Q: The target is a type II toxin-antitoxin system RelE/ParE family toxin from Methanosalsum natronophilum: MKRITVNISNEAYSTLNEYKAINDLETVDDALDQIILTHTEHILPKKRIYKDIYYEIVKEDNIWTVKYYKLNSSENLEQLPTVHRHINRPPEEEIKQDIDRSFYSKESS

The starting antibody Fv, with heavy (HC) and light (LC) chains each numbered sequentially, is: VH: EVQLQQSGAEVVRSGASVKLSCTASGFTLTDFNIHWVKQRPEKGLEWIGWIDTDGDTKYVPKFQGKATMTADTSSNTAYLQLSSLTSEDTAVYYCNAIEDGKINGLRYWGQGTLVTVSA VL: DIVMTQSQKFMSTSVGDRVSITCKASQNVGFQVAWYQQKPGQSPKLMIYSADRRYTGVPDRFTGSGSGTDFTLTISNMQSEDLADYFCQQGNTFPPTFGAGTKLELK

Modelled complex:
């Protein structure tokens, strides 16, 4: 469990309390947690795109894995064999650099 | 401004335990992944493990049972406990801090703590 | 575990030289290699990360290169303050591992 301190508007706090009441939750903390978790795909898309490469960042057993995908001829995402692993969450800039040097080398086709 | 201050050198008997500390200043300890690294002059650097920002621990297998990593948020201090000490545990121990979403590398090093295990 | 082999344990060099330190991984580690500099009595310092990216404040005479299994740290125009131990480190495969180091010495 992480503890944070934030400043929010009176309107946001009022909304948070109403959500708590409607959903019969014990605390405003529970309401905030539920709101975030039920809207995960809206807030954080699972896959992102750079050029024509889709990627996702997954944390498993304290290791961050970046998986890469490309659309096939049937418009379905197929995972590419390249996988990169990191001991901390990589910044988006590094992922884009890795995409460039893995899939868009200066060796033209 | 990100600083890690480690506890002083230790001389301890074989078979005993020791608890090393690493106090963070300029940042909140639990916002960083805290790593521990062992260095012996002829054996080089070895990773011990780390505590991630969720408080979950990951140990390198050879240190499982030897090392215990903990953190105390009230004192902003990480701890490394080493048990059943042998001469192989004589080393300098470093703590490191690394942020998620930043570069992949150990950029914030503590000054190191020398542990000497006497017979 | 991934073995990171630095075949050169010692290198004799002079100010102004171009020095290349090599590191070979026992299997593919992608770009997840860092280089550290360590001087006597000091903590290691990060020099290069992600194979070829210089860390903040590192002089541009330091260049990292390589991918997969073969990695090189090159120092152009060697300076006296560059005399140190240099370690490669992979972070792709758990557990992360270090090379044994290459010590630069003055001729």
């Amino acid at each position: 469990m992480k503890r944070i301190t934030v400043n929010i508007s009176n309107e946001a706090y009022s909304t948070l309390n109403e959500y708590k009441a409607i959903n019969d939750l014990e605390t405003v903390d529970d309401a905030l947690d539920q709101i975030i978790l039920t809207h995960t795909e809206h807030i954080l898309p699972k896959k992102r795109i750079y050029k024509d490469i889709y990627y996702e960042i997954v944390k498993e057993d304290n290791i961050w894995t970046v998986k890469y995908y490309k659309l096939n001829s049937s418009e379905n995402l197929e995972q590419l064999p390249t996988v990169h692993r990191h001991i901390n969450r990589p910044p988006e800039e590094e992922i884009k650099q890795d995409i460039d040097r893995s899939f868009y080398s200066k060796e033209s086709s | 401004e990100v600083q890690l201050q480690q506890s002083g050198a230790e001389v301890v008997r074989s078979g005993a335990s020791v608890k090393l500390s690493c106090t963070a200043s300029g940042f909140t300890l639990t916002d960083f992944n805290i790593h521990w690294v062992k260095q012996r002059p002829e054996k080089g650097l070895e990773w011990i493990g780390w505590i991630d920002t969720d408080g979950d621990t990951k140990y390198v297998p050879k240190f499982q049972g030897k090392a215990t990593m903990t953190a105390d948020t009230s004192s902003n201090t990480a701890y490394l406990q080493l048990s059943s000490l042998t001469s192989e545990d004589t080393a300098v121990y470093y703590c490191n801090a690394i942020e998620d979403g930043k570069i992949n590398g150990l950029r914030y090093w503590g000054q190191g703590t020398l542990v000497t295990v006497s017979a | 575990d991934i073995v990171m082999t630095q075949s050169q344990k010692f290198m004799s060099t002079s100010v102004g030289d171009r020095v290349s330190i090599t590191c070979k991984a026992s299997q593919n580690v992608g770009f997840q290699v860092a280089w550290y500099q360590q001087k006597p009595g000091q903590s290691p310092k990060l020099m290069i990360y992600s194979a070829d990216r210089r860390y903040t404040g590192v002089p541009d005479r330091f260049t990292g290169s390589g991918s997969g299994t073969d990695f090189t740290l090159t120092i152009s125009n060697m300076q006296s303050e560059d005399l140190a131990d240099y370690f490669c480190q992979q972070g792709n495969t758990f557990p992360p591992t270090f090379g044994a180091g290459t010590k630069l010495e003055l001729k």

A: All structures and binding outcomes here are computed predictions, not measurements.

Q: The first trial is HC p.Asp56Ser in CDR-H2, where the backbone hydrogen-bonds to target Asn62. What happens?

A: It is predicted to be harmless. Serine also bonds to Asn62, suggesting the charge is dispensable. The starting design remains the incumbent, the best so far and the base for each trial.

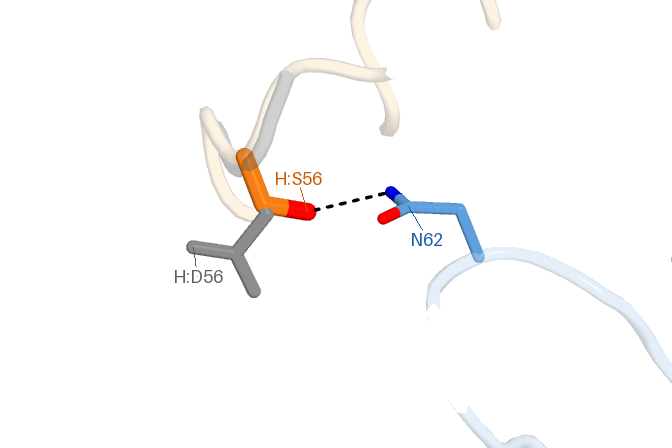
HC p.Asp56Ser beside target Asn62, with the old side chain gray, the new orange and the target blue. Only one of the repeated predictions is pictured each time, with dashes for its possible hydrogen bonds; the text goes by what most predictions agree on, which may be fewer bonds.

Q: LC Phe31 in CDR-L1 rests against target His84 and Arg101. What about p.Phe31Asp?

A: Predicted affinity is far lower, and no reliable binding arrangement emerges. A small carboxylate probably cannot replace the ring's packing surface.

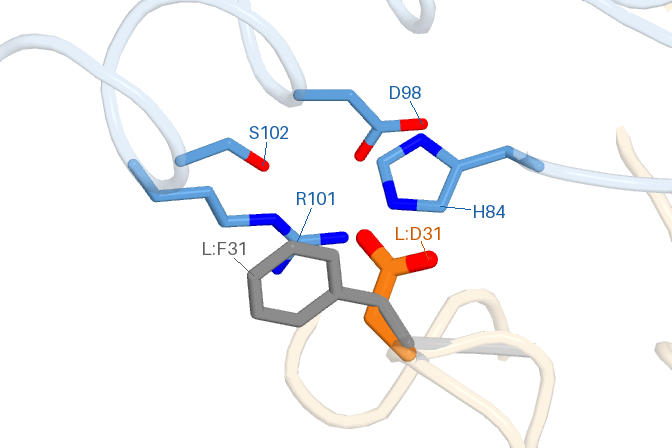
LC p.Phe31Asp with target His84, Asp98 and Arg101.

Q: And HC p.Ile98Val/LC p.Gly91Ala? The CDR-H3 isoleucine contacts target Asn88, while the CDR-L3 glycine grazes target Arg85, His86 and Ile87.

A: The pair scores about level with the incumbent and is not kept. Both positions retain those contacts, apparently tolerating small size changes.

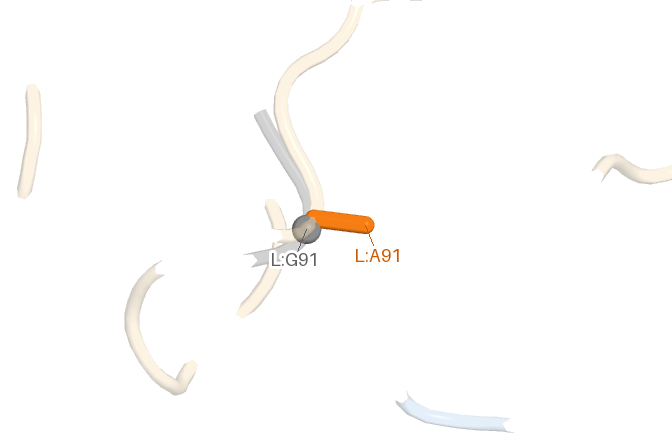
The LC p.Gly91Ala site.

Q: In CDR-H2, the backbone of HC Thr53 hydrogen-bonds to target Lys2. How does p.Thr53Trp fare?

A: It scores below the incumbent. The bulky indole may fit poorly, but the modelled complex is too uncertain to say.

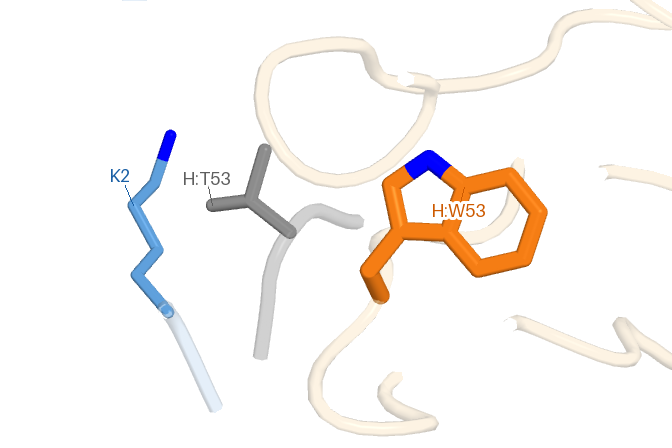
HC p.Thr53Trp near target Lys2.

Q: Next is HC p.Asn104His/LC p.Ser50Asp. The CDR-H3 asparagine hydrogen-bonds to target His86 and Glu94, the CDR-L2 serine to target Glu94 and Arg101.

A: That is a predicted loss. Histidine keeps both bonds and adds one to target Asn88, but aspartate puts negative charge beside Glu94. Repulsion is plausible, though the two effects are not separated.

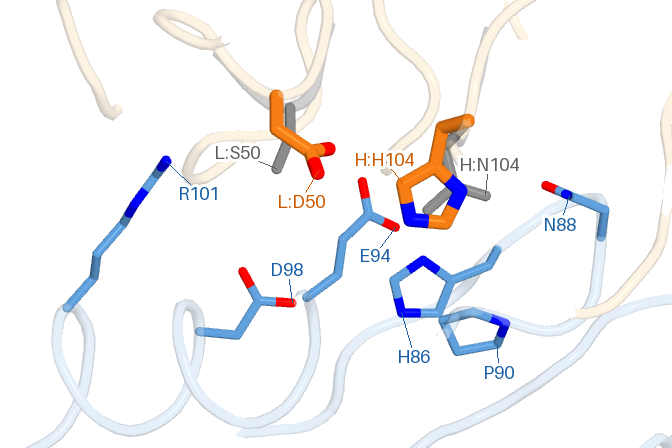
HC p.Asn104His/LC p.Ser50Asp with target His86, Asn88, Glu94 and Arg101.

Q: HC Asp100 in CDR-H3 lies against target Arg89 and bonds to its backbone. What does p.Asp100Ser do?

A: The variant is predicted to bind more weakly. Serine hardly reaches Arg89, and two nearby backbone bonds to target Asn88 disappear, so aspartate may anchor the loop.

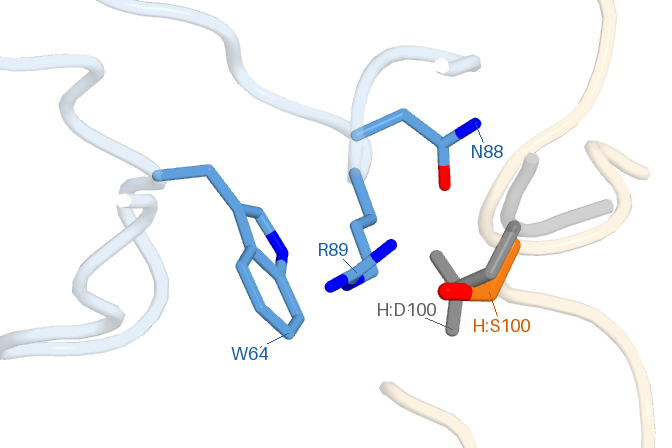
HC p.Asp100Ser with target Trp64, Asn88 and Arg89.

Q: What about HC p.Ile103Ser/LC p.Gln32Ser? The isoleucine's CDR-H3 backbone bonds to target Asn88, and the CDR-L1 glutamine to target His86 and the Arg85 backbone.

A: Predicted affinity is lower. HC Ser103 only brushes target Pro91 and Glu94, while LC Ser32 keeps the Arg85 bond but loses His86. Either shortening could be responsible.

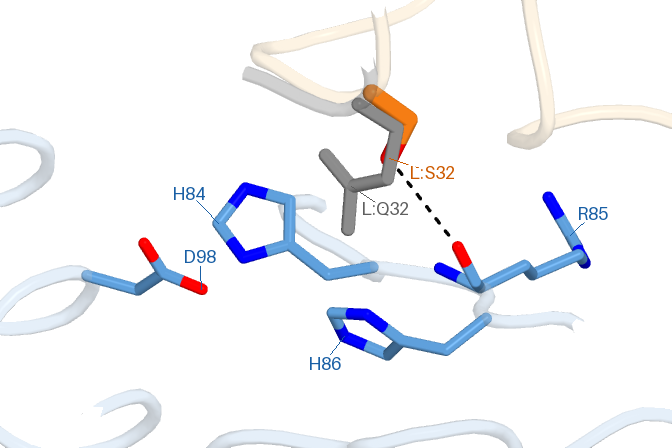
LC p.Gln32Ser with target Arg85 and His86.

Q: Within CDR-H3, HC Gly101 pairs backbones with target Arg89, and HC Asn104 bonds to target His86 and Glu94. What comes of HC p.Gly101Arg/p.Asn104Val?

A: A large predicted loss, with no trustworthy placement on the target. Losing glycine's flexibility or asparagine's polar amide might explain it.

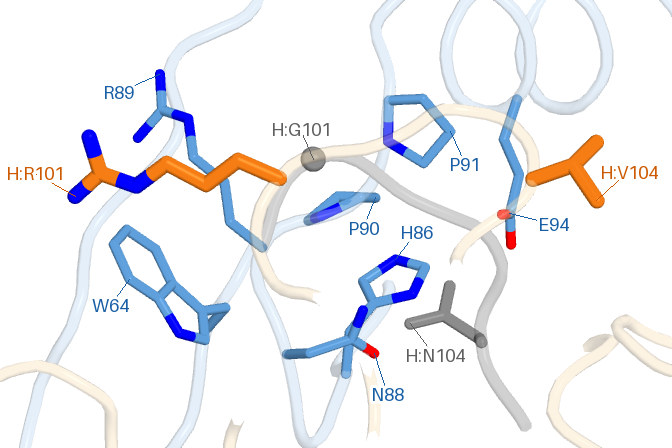
HC p.Gly101Arg/p.Asn104Val with target His86, Arg89 and Glu94.

Q: Back at LC Phe31, against target His84 and Arg101, how does p.Phe31Leu do?

A: It scores below the incumbent. Leucine contacts target Asp98 and Arg101 but gives up His84. Together with the aspartate result, this suggests hydrophobicity helps and a broad ring helps more.

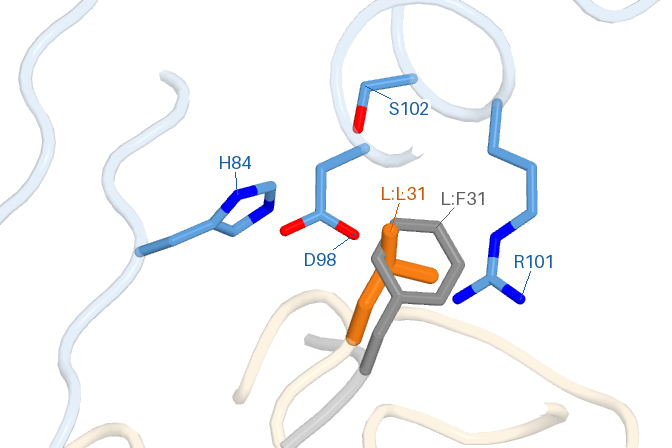
LC p.Phe31Leu with target His84, Asp98 and Arg101.

Q: HC Lys58 in CDR-H2 forms a salt bridge with target Asp61 and touches Asn62. And p.Lys58Glu?

A: It is predicted to be very harmful, leaving no dependable structure. The reversed charge probably repels Asp61.

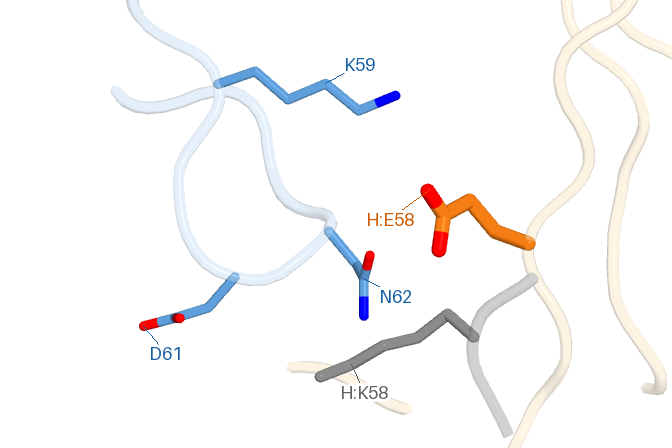
HC p.Lys58Glu with target Lys59, Asp61 and Asn62.

Q: Consider HC p.Asp52Thr/LC p.Gly91Phe. The CDR-H2 aspartate pairs with target Lys59 and bonds to Asn62; the glycine skims target Arg85 through Ile87.

A: Predicted binding is weaker. Threonine loses both interactions and phenylalanine adds little contact. The missing salt bridge may matter, but neither substitution is tested alone.

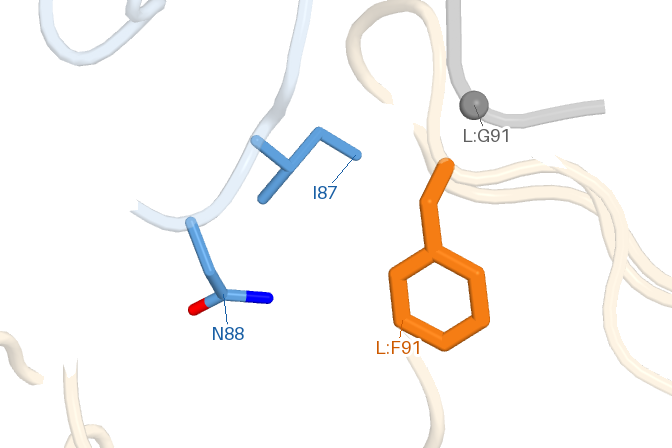
LC p.Gly91Phe with target Ile87 and Asn88.

Q: What about HC p.Ile103Thr, where the backbone bonds to target Asn88?

A: This is a predicted gain and becomes the incumbent. Threonine hydrogen-bonds to target Glu93, while Asn88 trades CDR-H3 backbone partners for HC Asn33 and His35. The hydroxyl or this rearrangement may supply the benefit.

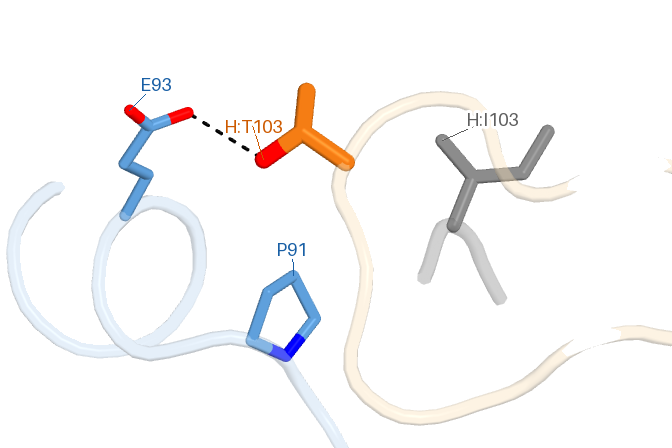
HC p.Ile103Thr with target Pro91 and Glu93.

Q: LC Asn92 in CDR-L3 bonds to the backbone of target Arg85. How does p.Asn92Tyr compare?

A: It scores far below the new incumbent. Tyrosine still bonds to Arg85, though no longer to its backbone. The ring may be too bulky, but the contacts do not explain so large a drop.

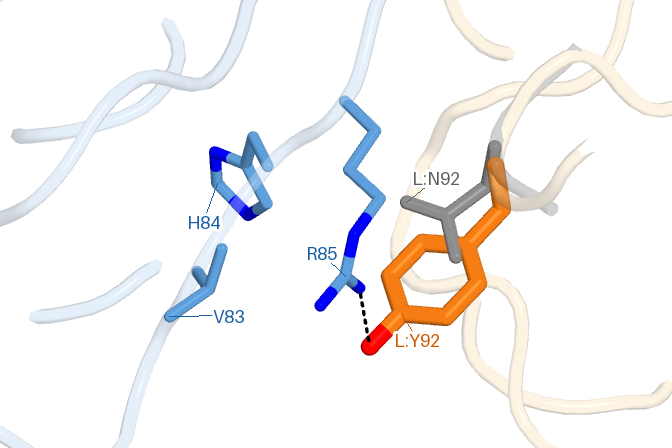
LC p.Asn92Tyr with target Val83, His84 and Arg85.

Q: And HC p.Ile98Leu/LC p.Asn92Tyr, replacing that same asparagine and an isoleucine that now only grazes target Asn88?

A: Predicted affinity is again far lower. Leucine settles against Asn88 and tyrosine against target Arg85. Given its result alone, tyrosine is the likelier cause.

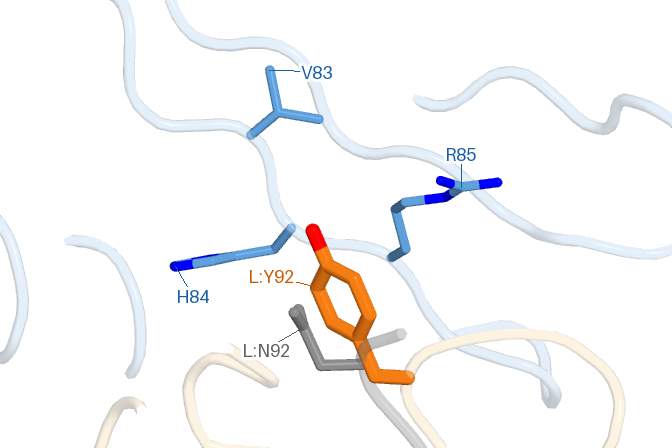
LC p.Asn92Tyr in the paired variant, with target Val83, His84 and Arg85.

Q: Next is HC p.Thr103Pro/LC p.Phe94Leu. The threonine bonds to target Glu93, and the CDR-L3 phenylalanine now scarcely meets target Ile63.

A: The pair is predicted to bind more tightly, and both are carried forward. Proline lies against target Pro91 and Glu94, and leucine nestles among target Asn62, Ile63 and Ile87. A stiffer loop, a closer hydrophobic fit or both could account for it.

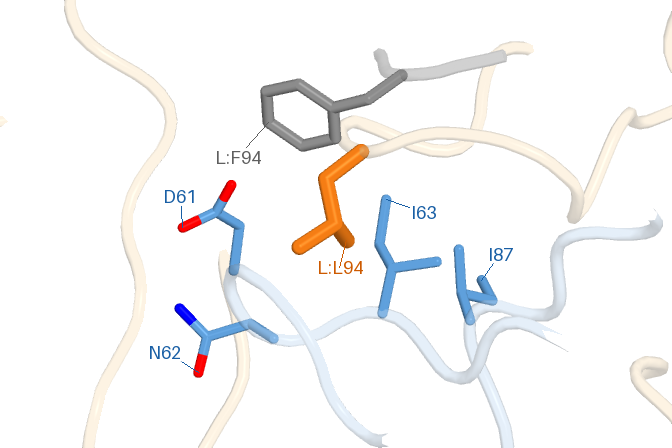
LC p.Phe94Leu with target Asn62, Ile63 and Ile87.

Q: HC Asp52 now sits just within reach of target Lys59, and HC Ile98 contacts target Asn88. What of HC p.Asp52Phe/p.Ile98Leu?

A: It brings a large predicted loss. Phenylalanine meets target Asn62 and leucine keeps Asn88, but HC Trp50 leaves target Ile87. The new ring may disturb that packing, though leucine could contribute.

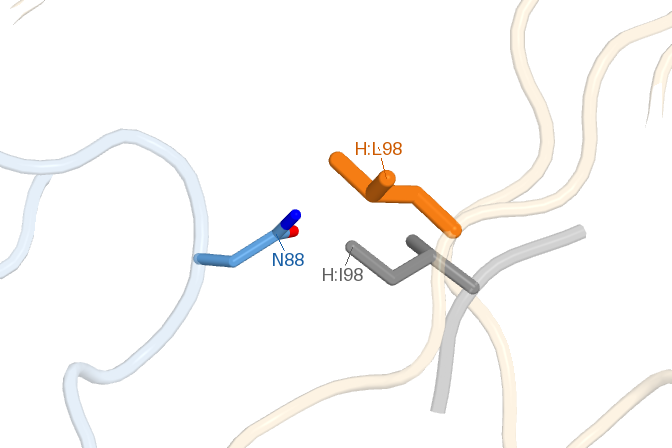
HC p.Ile98Leu beside target Asn88.

Q: LC Ser50 bonds to target Glu94 and, through its backbone, Arg101. What does p.Ser50Leu do?

A: Predicted binding is much weaker, with no credible complex. This site probably wants a small, neutral, polar residue, which also fits the earlier aspartate pair.

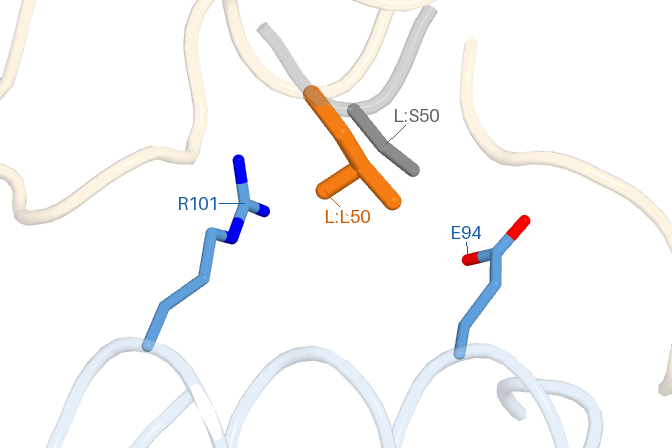
LC p.Ser50Leu with target Glu94 and Arg101.

Q: LC Leu94 sits among target Asn62, Ile63 and Ile87. How about p.Leu94Arg?

A: It scores far below the incumbent. Arginine keeps those contacts and bonds to the Asn62 and Ile87 backbones, but HC Trp50 loses Ile87. Placing a charge between isoleucines likely costs more than the bonds return.

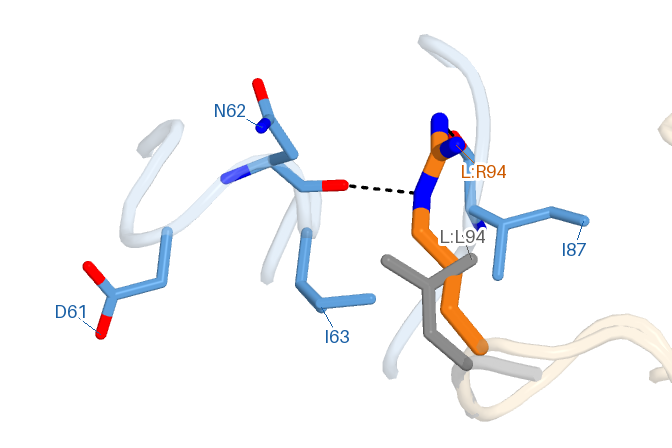
LC p.Leu94Arg with target Asn62, Ile63 and Ile87.

Q: Which design comes out best?

A: The one carrying HC p.Ile103Pro/LC p.Phe94Leu. It scores far above the start, with moderate confidence in its modelled interface: VH: EVQLQQSGAEVVRSGASVKLSCTASGFTLTDFNIHWVKQRPEKGLEWIGWIDTDGDTKYVPKFQGKATMTADTSSNTAYLQLSSLTSEDTAVYYCNAIEDGKPNGLRYWGQGTLVTVSA VL: DIVMTQSQKFMSTSVGDRVSITCKASQNVGFQVAWYQQKPGQSPKLMIYSADRRYTGVPDRFTGSGSGTDFTLTISNMQSEDLADYFCQQGNTLPPTFGAGTKLELK

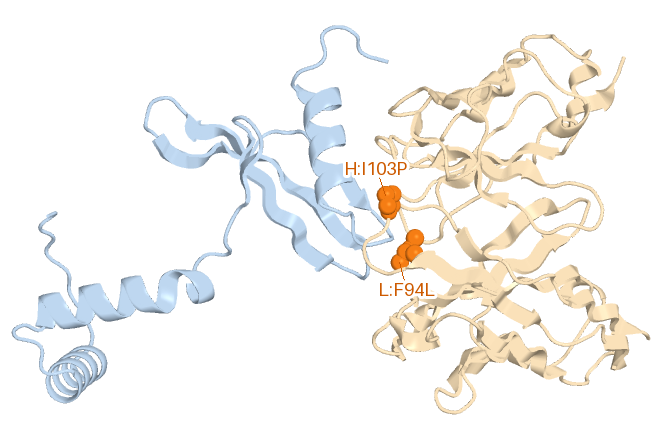
The final complex, with the target pale blue, the binder pale orange and the side chains from HC p.Ile103Pro/LC p.Phe94Leu as orange spheres.

Q: What does this target want from a binder?

A: The predictions favor nonpolar packing around target Ile63 and Ile87, from LC Leu94 and HC Trp50, and an aromatic LC Phe31 against target His84 and Arg101. HC Pro103 suits target Pro91 and Glu94, although its credit is shared with LC Leu94.

They also favor matched polar partners: LC Ser50 for target Glu94, HC Asp100 for target Arg89 and, less certainly, LC Gln32 for target His86. HC Lys58 and LC Asn92 look worth keeping, although neither is a main contact in the final model.

They disfavor acids facing target Asp61 or, tentatively, Glu94, charge in the isoleucine patch, and bulky replacements for HC Thr53, LC Ser50 or LC Asn92. Extra hydrogen bonds alone do not ensure higher predicted affinity.